# Substitutions in a minibinder for a probable chorismate pyruvate-lyase

The target is a probable chorismate pyruvate-lyase from Pseudomonadota.

Target sequence: MIPARAAWRPALLQRGRAPAPALRPWLEERGSLTARIRARCDRFRVQCLRQCLAPIGSEEAACLGLPAGTRVWMREVLLLADEVPVVFAHTVMPLAPRHPFDQRFFALGQRSLGSLLFSDPRIARGRLEFRALDRRHRLYRSAEAALGPQPGWLWARRSRFGHGAKGLLVNEVFLPAVLSL

Starting binder sequence: DDLEELFKLLKKLFSFIFSDGDFDASDEKYNKEKEKAFKEFSDKAKKLLDEDELYLFIYFFIMWYIQEGIPNNSEFVKKFKKMLKEYKKEKQ

All structures here are modeled, and every effect on binding is a prediction, not a measurement.

## Variant 1

With tryptophan in place of the binder's Phe16 and arginine in place of Gln67, predicted binding falls sharply. Phe16, in helix 1, has no regular partner, whereas Gln67, in helix 3, hydrogen-bonds to target Arg75 and Thr91 and rests against Val77. The variant cannot be placed reliably. A positive charge beside Arg75 may be unfavorable, but the tryptophan could also contribute.

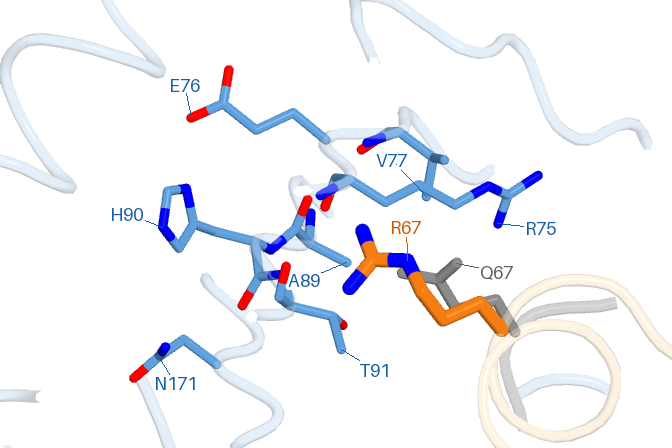
Arginine in place of Gln67, overlaid on the earlier pose near target Arg75 and Thr91, with the old side chain gray, the new orange and target residues blue. Each close-up shows one of several predicted models, with close polar atoms joined by dashes; the description keeps to bonds found in a majority of the models.

## Variant 2

For tyrosine in place of Met63 and glutamine in place of Glu90, the prediction is a large loss of affinity. Binder Met63, in helix 3, lies against target Trp73, Arg75, Thr91 and Leu168, while Glu90, in helix 4, forms a salt bridge with target Arg71. No dependable binding mode emerges. A rigid ring may not fit where flexible methionine does, and glutamine lacks the charge for the bridge.

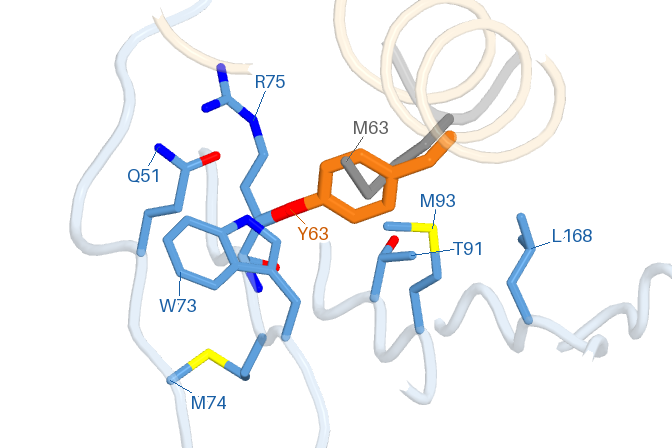
Tyrosine in place of Met63, among target Trp73, Arg75, Thr91 and Leu168.

## Variant 3

Following substitution of tryptophan in place of Ile66, the modeled complex shows severely impaired binding. This helix 3 isoleucine sits against target Phe161 and Val170, and with tryptophan the binder's position becomes uncertain. The site probably lacks room for so large a hydrophobic group.

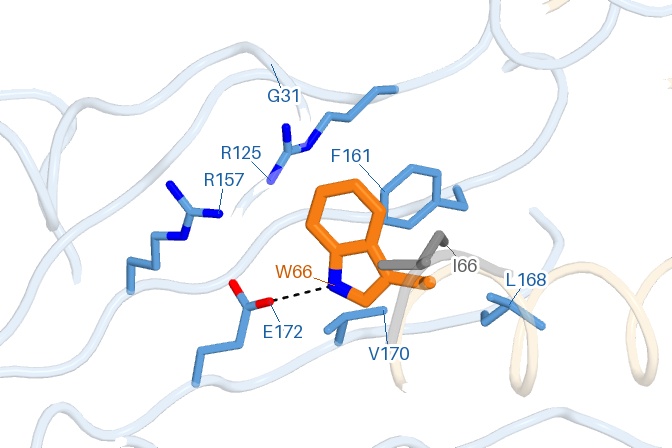
Tryptophan in place of Ile66, near target Phe161 and Val170.

## Variant 4

Assuming the binder acquires tryptophan in place of Phe41 and isoleucine in place of Glu68, the complex is expected to be about as stable as before. Trp41, in helix 2, reaches target Leu113, which phenylalanine does not consistently do. Ile68, in helix 3, still touches target Val46 but gives up the salt bridge to Arg75 and a backbone hydrogen bond to Arg38. Added packing may offset the polar losses. The starting sequence remains the working design.

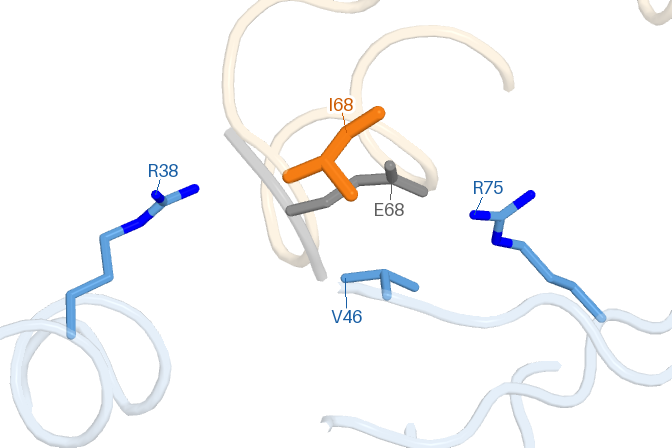
Isoleucine in place of Glu68, with target Arg38, Val46 and Arg75.

## Variant 5

Valine in place of Lys34, together with glutamine in place of Asp52, weakens predicted binding relative to the working design. Neither residue at binder position 34, in helix 2, has a lasting target contact. In helix 3, Asp52's salt bridge with target Arg98 gives way to a hydrogen bond to the backbone of target Leu95, possibly a poor exchange for a charge pair.

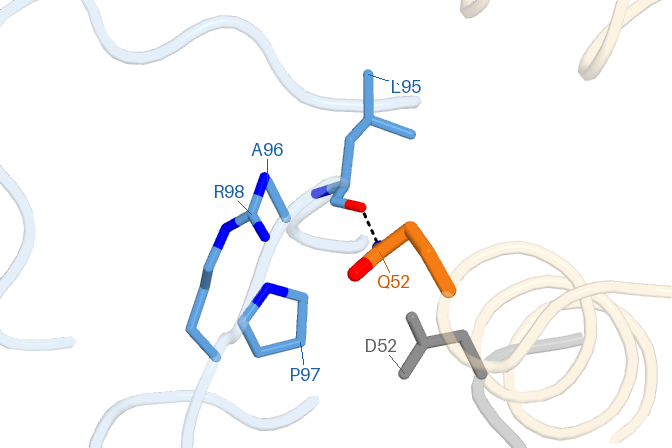
Glutamine in place of Asp52, beside target Leu95 and Arg98.

## Variant 6

With leucine in place of Ile62 and aspartate in place of Glu68, predicted binding rises. Binder residue 62, in helix 3, switches its contact from target Leu168 to Phe118. The shorter Asp68 retains target Val46 and the salt bridge to Arg75, though not the hydrogen bond to Arg38. Both substitutions preserve chemistry while altering shape, which may refine the fit, and their effects cannot be separated. Both enter the working design.

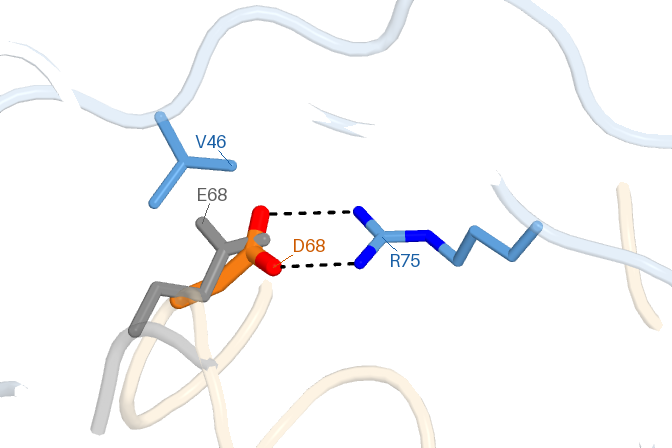
Aspartate in place of Glu68, with target Val46 and Arg75.

## Variant 7

For phenylalanine in place of Ser42, the predicted outcome is a loss of affinity. The helix 2 serine only grazes target Phe106, whereas the ring lies against Phe105, Phe106 and Gln110. However, binder Leu13 and Ile17 separate from target Leu113. Bulk may displace helix 1, although the contacts alone do not settle the cause.

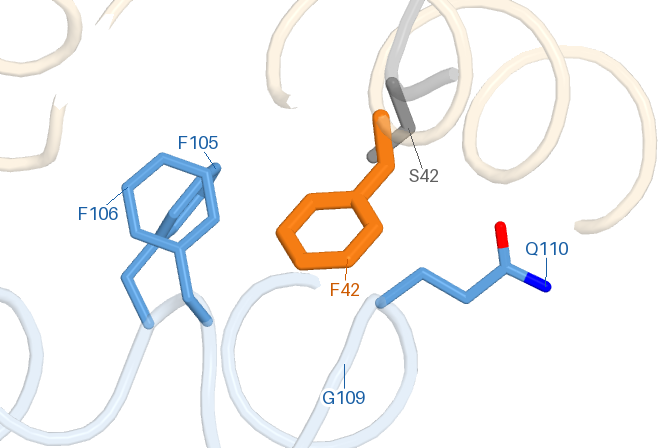
Phenylalanine in place of Ser42, near target Phe105, Phe106 and Gln110.

## Variant 8

Following substitution of aspartate in place of Lys79, the modeled complex shows essentially unchanged binding. The helix 4 lysine scarcely meets target Gln51, while aspartate hydrogen-bonds to it. Meanwhile, binder Leu13 and Ile17 leave target Leu113 and other contacts form, so gains and losses may cancel. The working design keeps lysine.

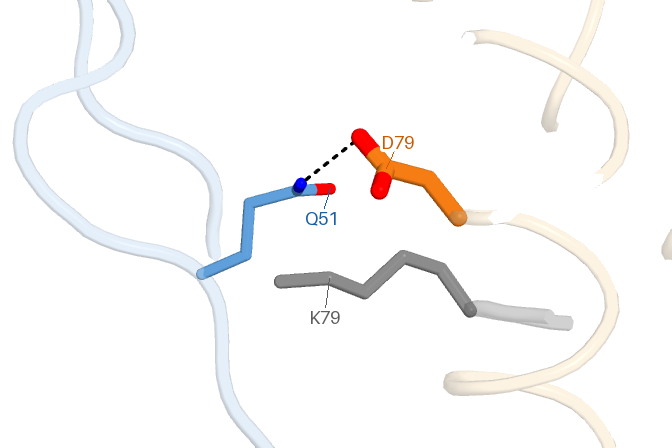
Aspartate in place of Lys79, beside target Gln51.

## Variant 9

Assuming the binder acquires phenylalanine in place of Leu62 and aspartate in place of Tyr87, the complex is expected to be far less stable. Leu62 touches target Phe118, and Tyr87, in helix 4, covers target Leu95. The variant has no convincing placement. Crowding at position 62 or a charge against Leu95 could each be responsible.

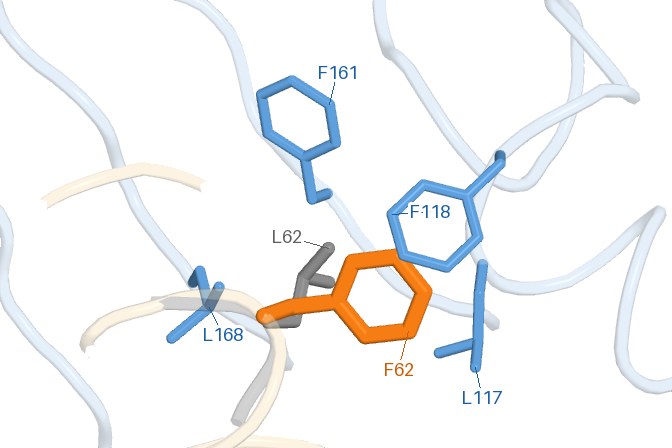
Phenylalanine in place of Leu62, overlaid on the earlier pose near target Phe118 and Leu168.

## Variant 10

Leucine in place of Glu35, together with phenylalanine in place of Tyr65, weakens predicted binding. In helix 2, Glu35 has a backbone hydrogen bond with target Gln110, whereas leucine has no regular contact. In helix 3, Tyr65 rests on target Phe118, but phenylalanine merely brushes Pro121. Both positions become more hydrophobic yet engage the target less, which may explain the decline.

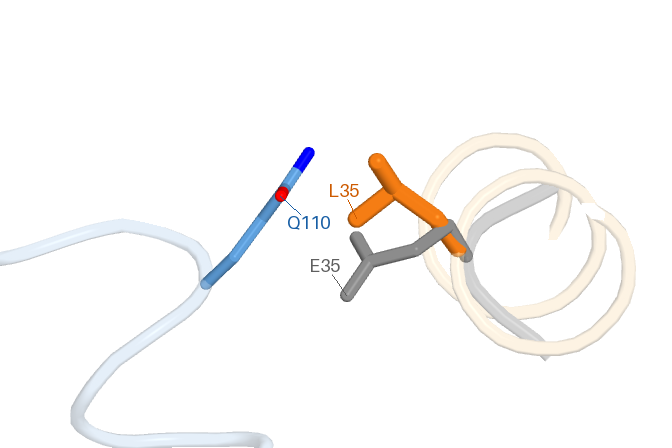
Leucine in place of Glu35, near target Gln110.

## Variant 11

With threonine in place of Phe14 and glutamine in place of Met63, predicted binding falls. Threonine loses the helix 1 ring's contacts with target Leu117 and Phe118. Gln63 hydrogen-bonds to target Thr91 and the backbone of Trp73, and the binder shifts position. These bonds apparently fail to repay the loss of hydrophobic side chains, though neither substitution is tested alone.

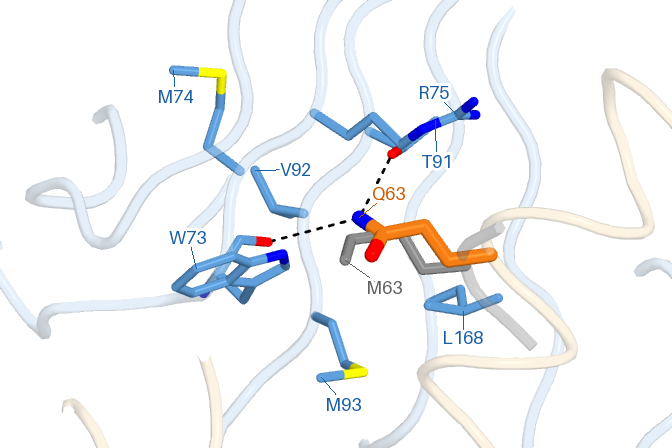
Glutamine in place of Met63, among target Trp73, Arg75, Thr91 and Leu168.

## Variant 12

For tyrosine in place of Lys34, the prediction is reduced affinity. In the current working design, Lys34 lies against target Gln110 and shares a backbone hydrogen bond with it. Tyrosine keeps only the packing. Since the variant containing Val34 also fares worse, a flexible, polar side chain may suit this position.

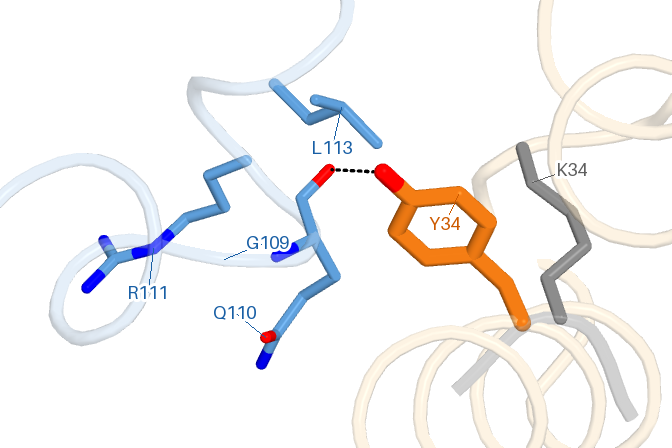
Tyrosine in place of Lys34, beside target Gln110.

## Variant 13

Following substitution of serine in place of Lys46 and arginine in place of Met83, the modeled complex shows greatly impaired binding. Binder Lys46, in helix 2, leans on target Phe106, and Met83, in helix 4, on target Trp73 and Met93. The variant adopts no reliable position. Serine is probably too short to reach, and arginine would bring a charge onto a hydrophobic patch.

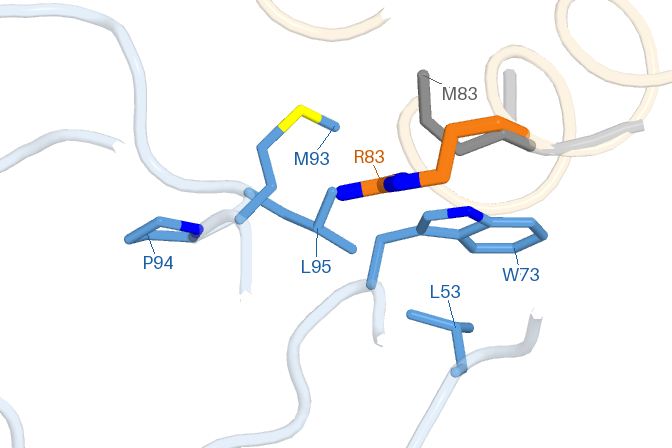
Arginine in place of Met83, overlaid on the earlier pose near target Trp73 and Met93.

## Variant 14

Assuming the binder acquires leucine in place of Phe38 and valine in place of Gln67, the complex is expected to be more stable. Leu38, in helix 2, keeps target Gln110 and Leu113 and trades Gly109 for Gly114. Val67 retains a backbone hydrogen bond to target Thr34 but no longer touches Val77 or Leu79. Binder Phe16 also gains target Phe118. The smaller side chains may let the helices settle more favorably, and both join the working design.

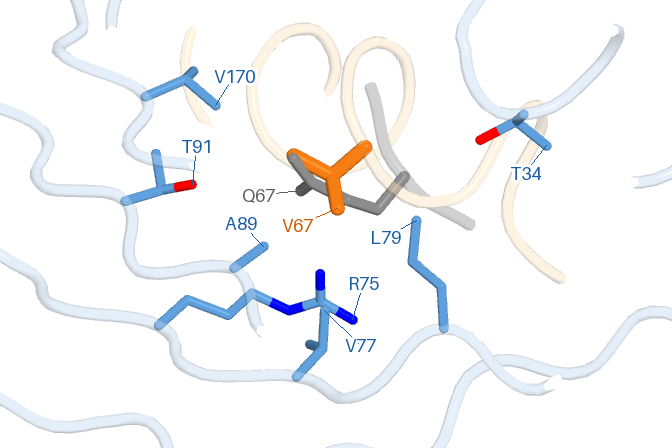
Valine in place of Gln67, with target Thr34, Val77 and Leu79.

## Variant 15

Phenylalanine in place of Leu56, together with serine in place of Tyr59, greatly weakens predicted binding. Both lie in helix 3, and either residue at position 56 touches target Leu95. Tyr59 spans target Met93, Asp102, Gly162, Gly167 and Leu168, hydrogen-bonding to Asp102, whereas serine reaches only Met93. Loss of the tyrosine is the likelier cause, although it is not isolated.

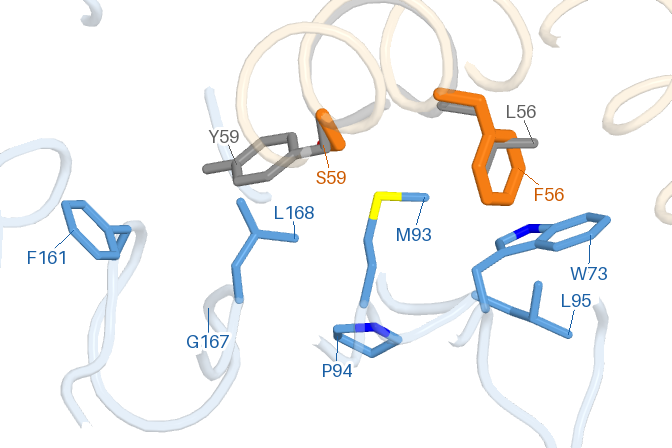
Serine in place of Tyr59 and phenylalanine in place of Leu56, near target Met93, Leu95 and Leu168.

## Variant 16

With tyrosine in place of Phe16, predicted binding stays about level. Either ring rests against target Phe118, and the added hydroxyl finds no hydrogen-bond partner on the target, so it appears to offer little. The working design keeps phenylalanine.

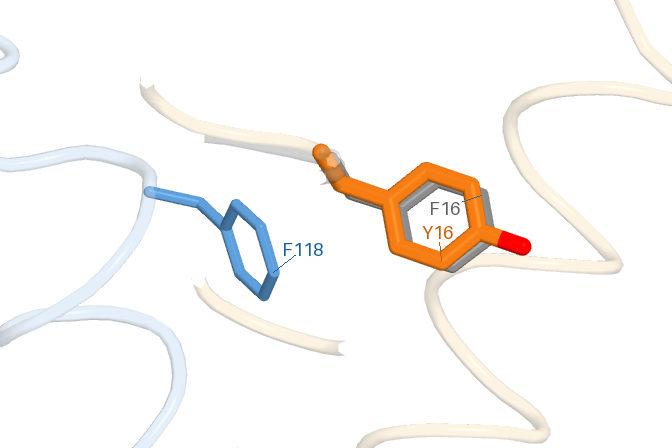
Tyrosine in place of Phe16, beside target Phe118.

## Variant 17

For phenylalanine in place of Leu38, the predicted outcome is a loss of affinity. This reversion touches the same target residues, Gln110, Leu113 and Gly114. Yet binder Phe16 loses target Phe118, and binder Tyr55 loses target Leu95 and its hydrogen bond to the Pro94 backbone. The result isolates a preference for leucine, perhaps because the larger ring disturbs packing elsewhere.

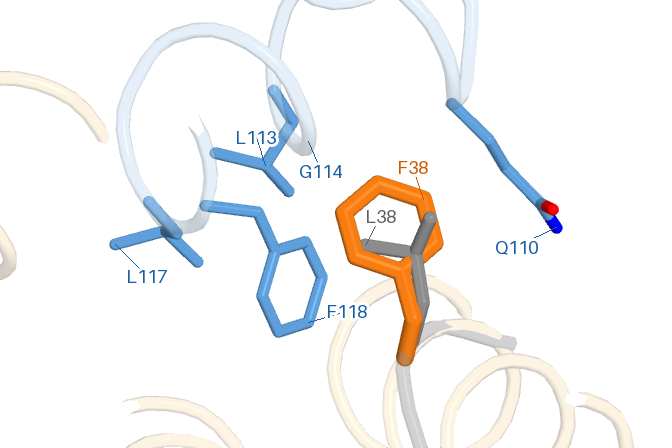
Phenylalanine in place of Leu38, with target Gln110, Leu113 and Gly114.

## Variant 18

Following substitution of aspartate in place of Lys79 in the present working design, the modeled complex shows improved binding. Where lysine only skims target Gln51, aspartate both hydrogen-bonds to it and nestles against it. Binder Glu51 and Tyr59 gain hydrogen bonds to the backbones of target Phe106 and His163, respectively, although binder Val67 loses its bond to target Thr34. The same substitution is neutral in variant 8, so its value seems to depend on the surrounding sequence. It is retained.

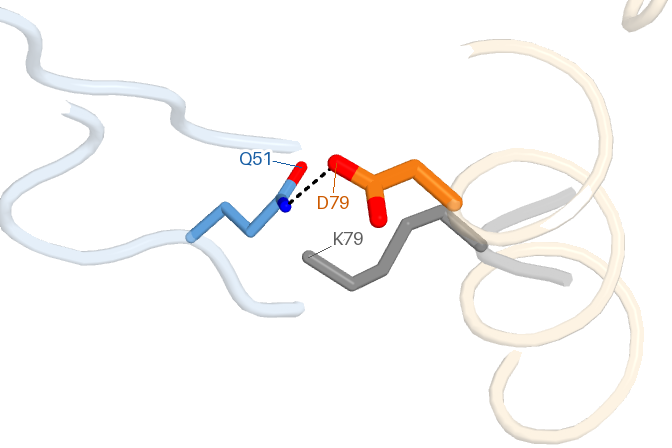
Aspartate in place of Lys79, with target Gln51.

## What the target wants from a binder

The best design is variant 18, which carries Leu38, Leu62, Val67, Asp68 and Asp79. Its interface is modeled with confidence, and it is predicted to bind far better than the starting sequence.

Final binder sequence: DDLEELFKLLKKLFSFIFSDGDFDASDEKYNKEKEKALKEFSDKAKKLLDEDELYLFIYFFLMWYIVDGIPNNSEFVKDFKKMLKEYKKEKQ

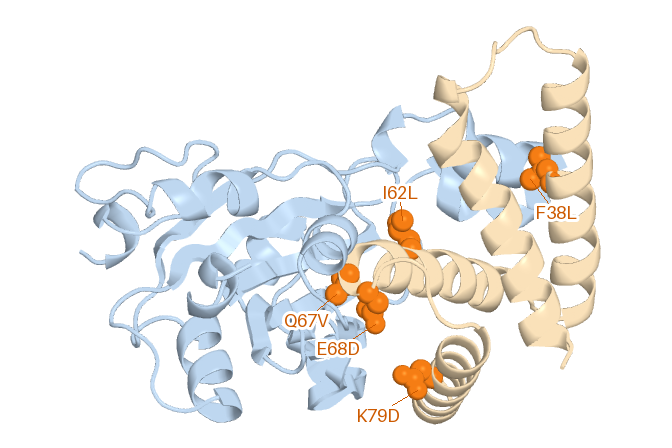
The final complex, with the target pale blue, the binder pale orange and the substituted side chains as orange spheres.

The predictions favor an interface built around binder helix 3. Tyr55 and Tyr59 combine broad aromatic packing with hydrogen bonds, near target Pro94 to Asp102. Leu62, Met63, Ile66 and Val67 supply medium or small nonpolar side chains against the target's strands, including Thr91, Phe161, Leu168 and Val170. On one flank, binder Leu13, Phe16, Ile17 and Leu38 cover the target's Leu113 to Phe118 region. On the other, binder Met83 and Tyr87 cover target Trp73, Met93 and Leu95.

Acidic residues suit the polar sites in the models: binder Asp68 pairs with target Arg75, Glu90 with Arg71, and Asp79 with Gln51. Lysine is preferred at binder position 34.

The predictions disfavor added bulk at binder positions 38, 42 and 66. Less certainly, because those substitutions come in pairs, they disfavor rings at 62 and 63, arginine at 67, charges at 83 and 87, and small polar residues at 14 and 59. A new contact does not reliably raise predicted affinity; close fit across the whole interface appears to matter more.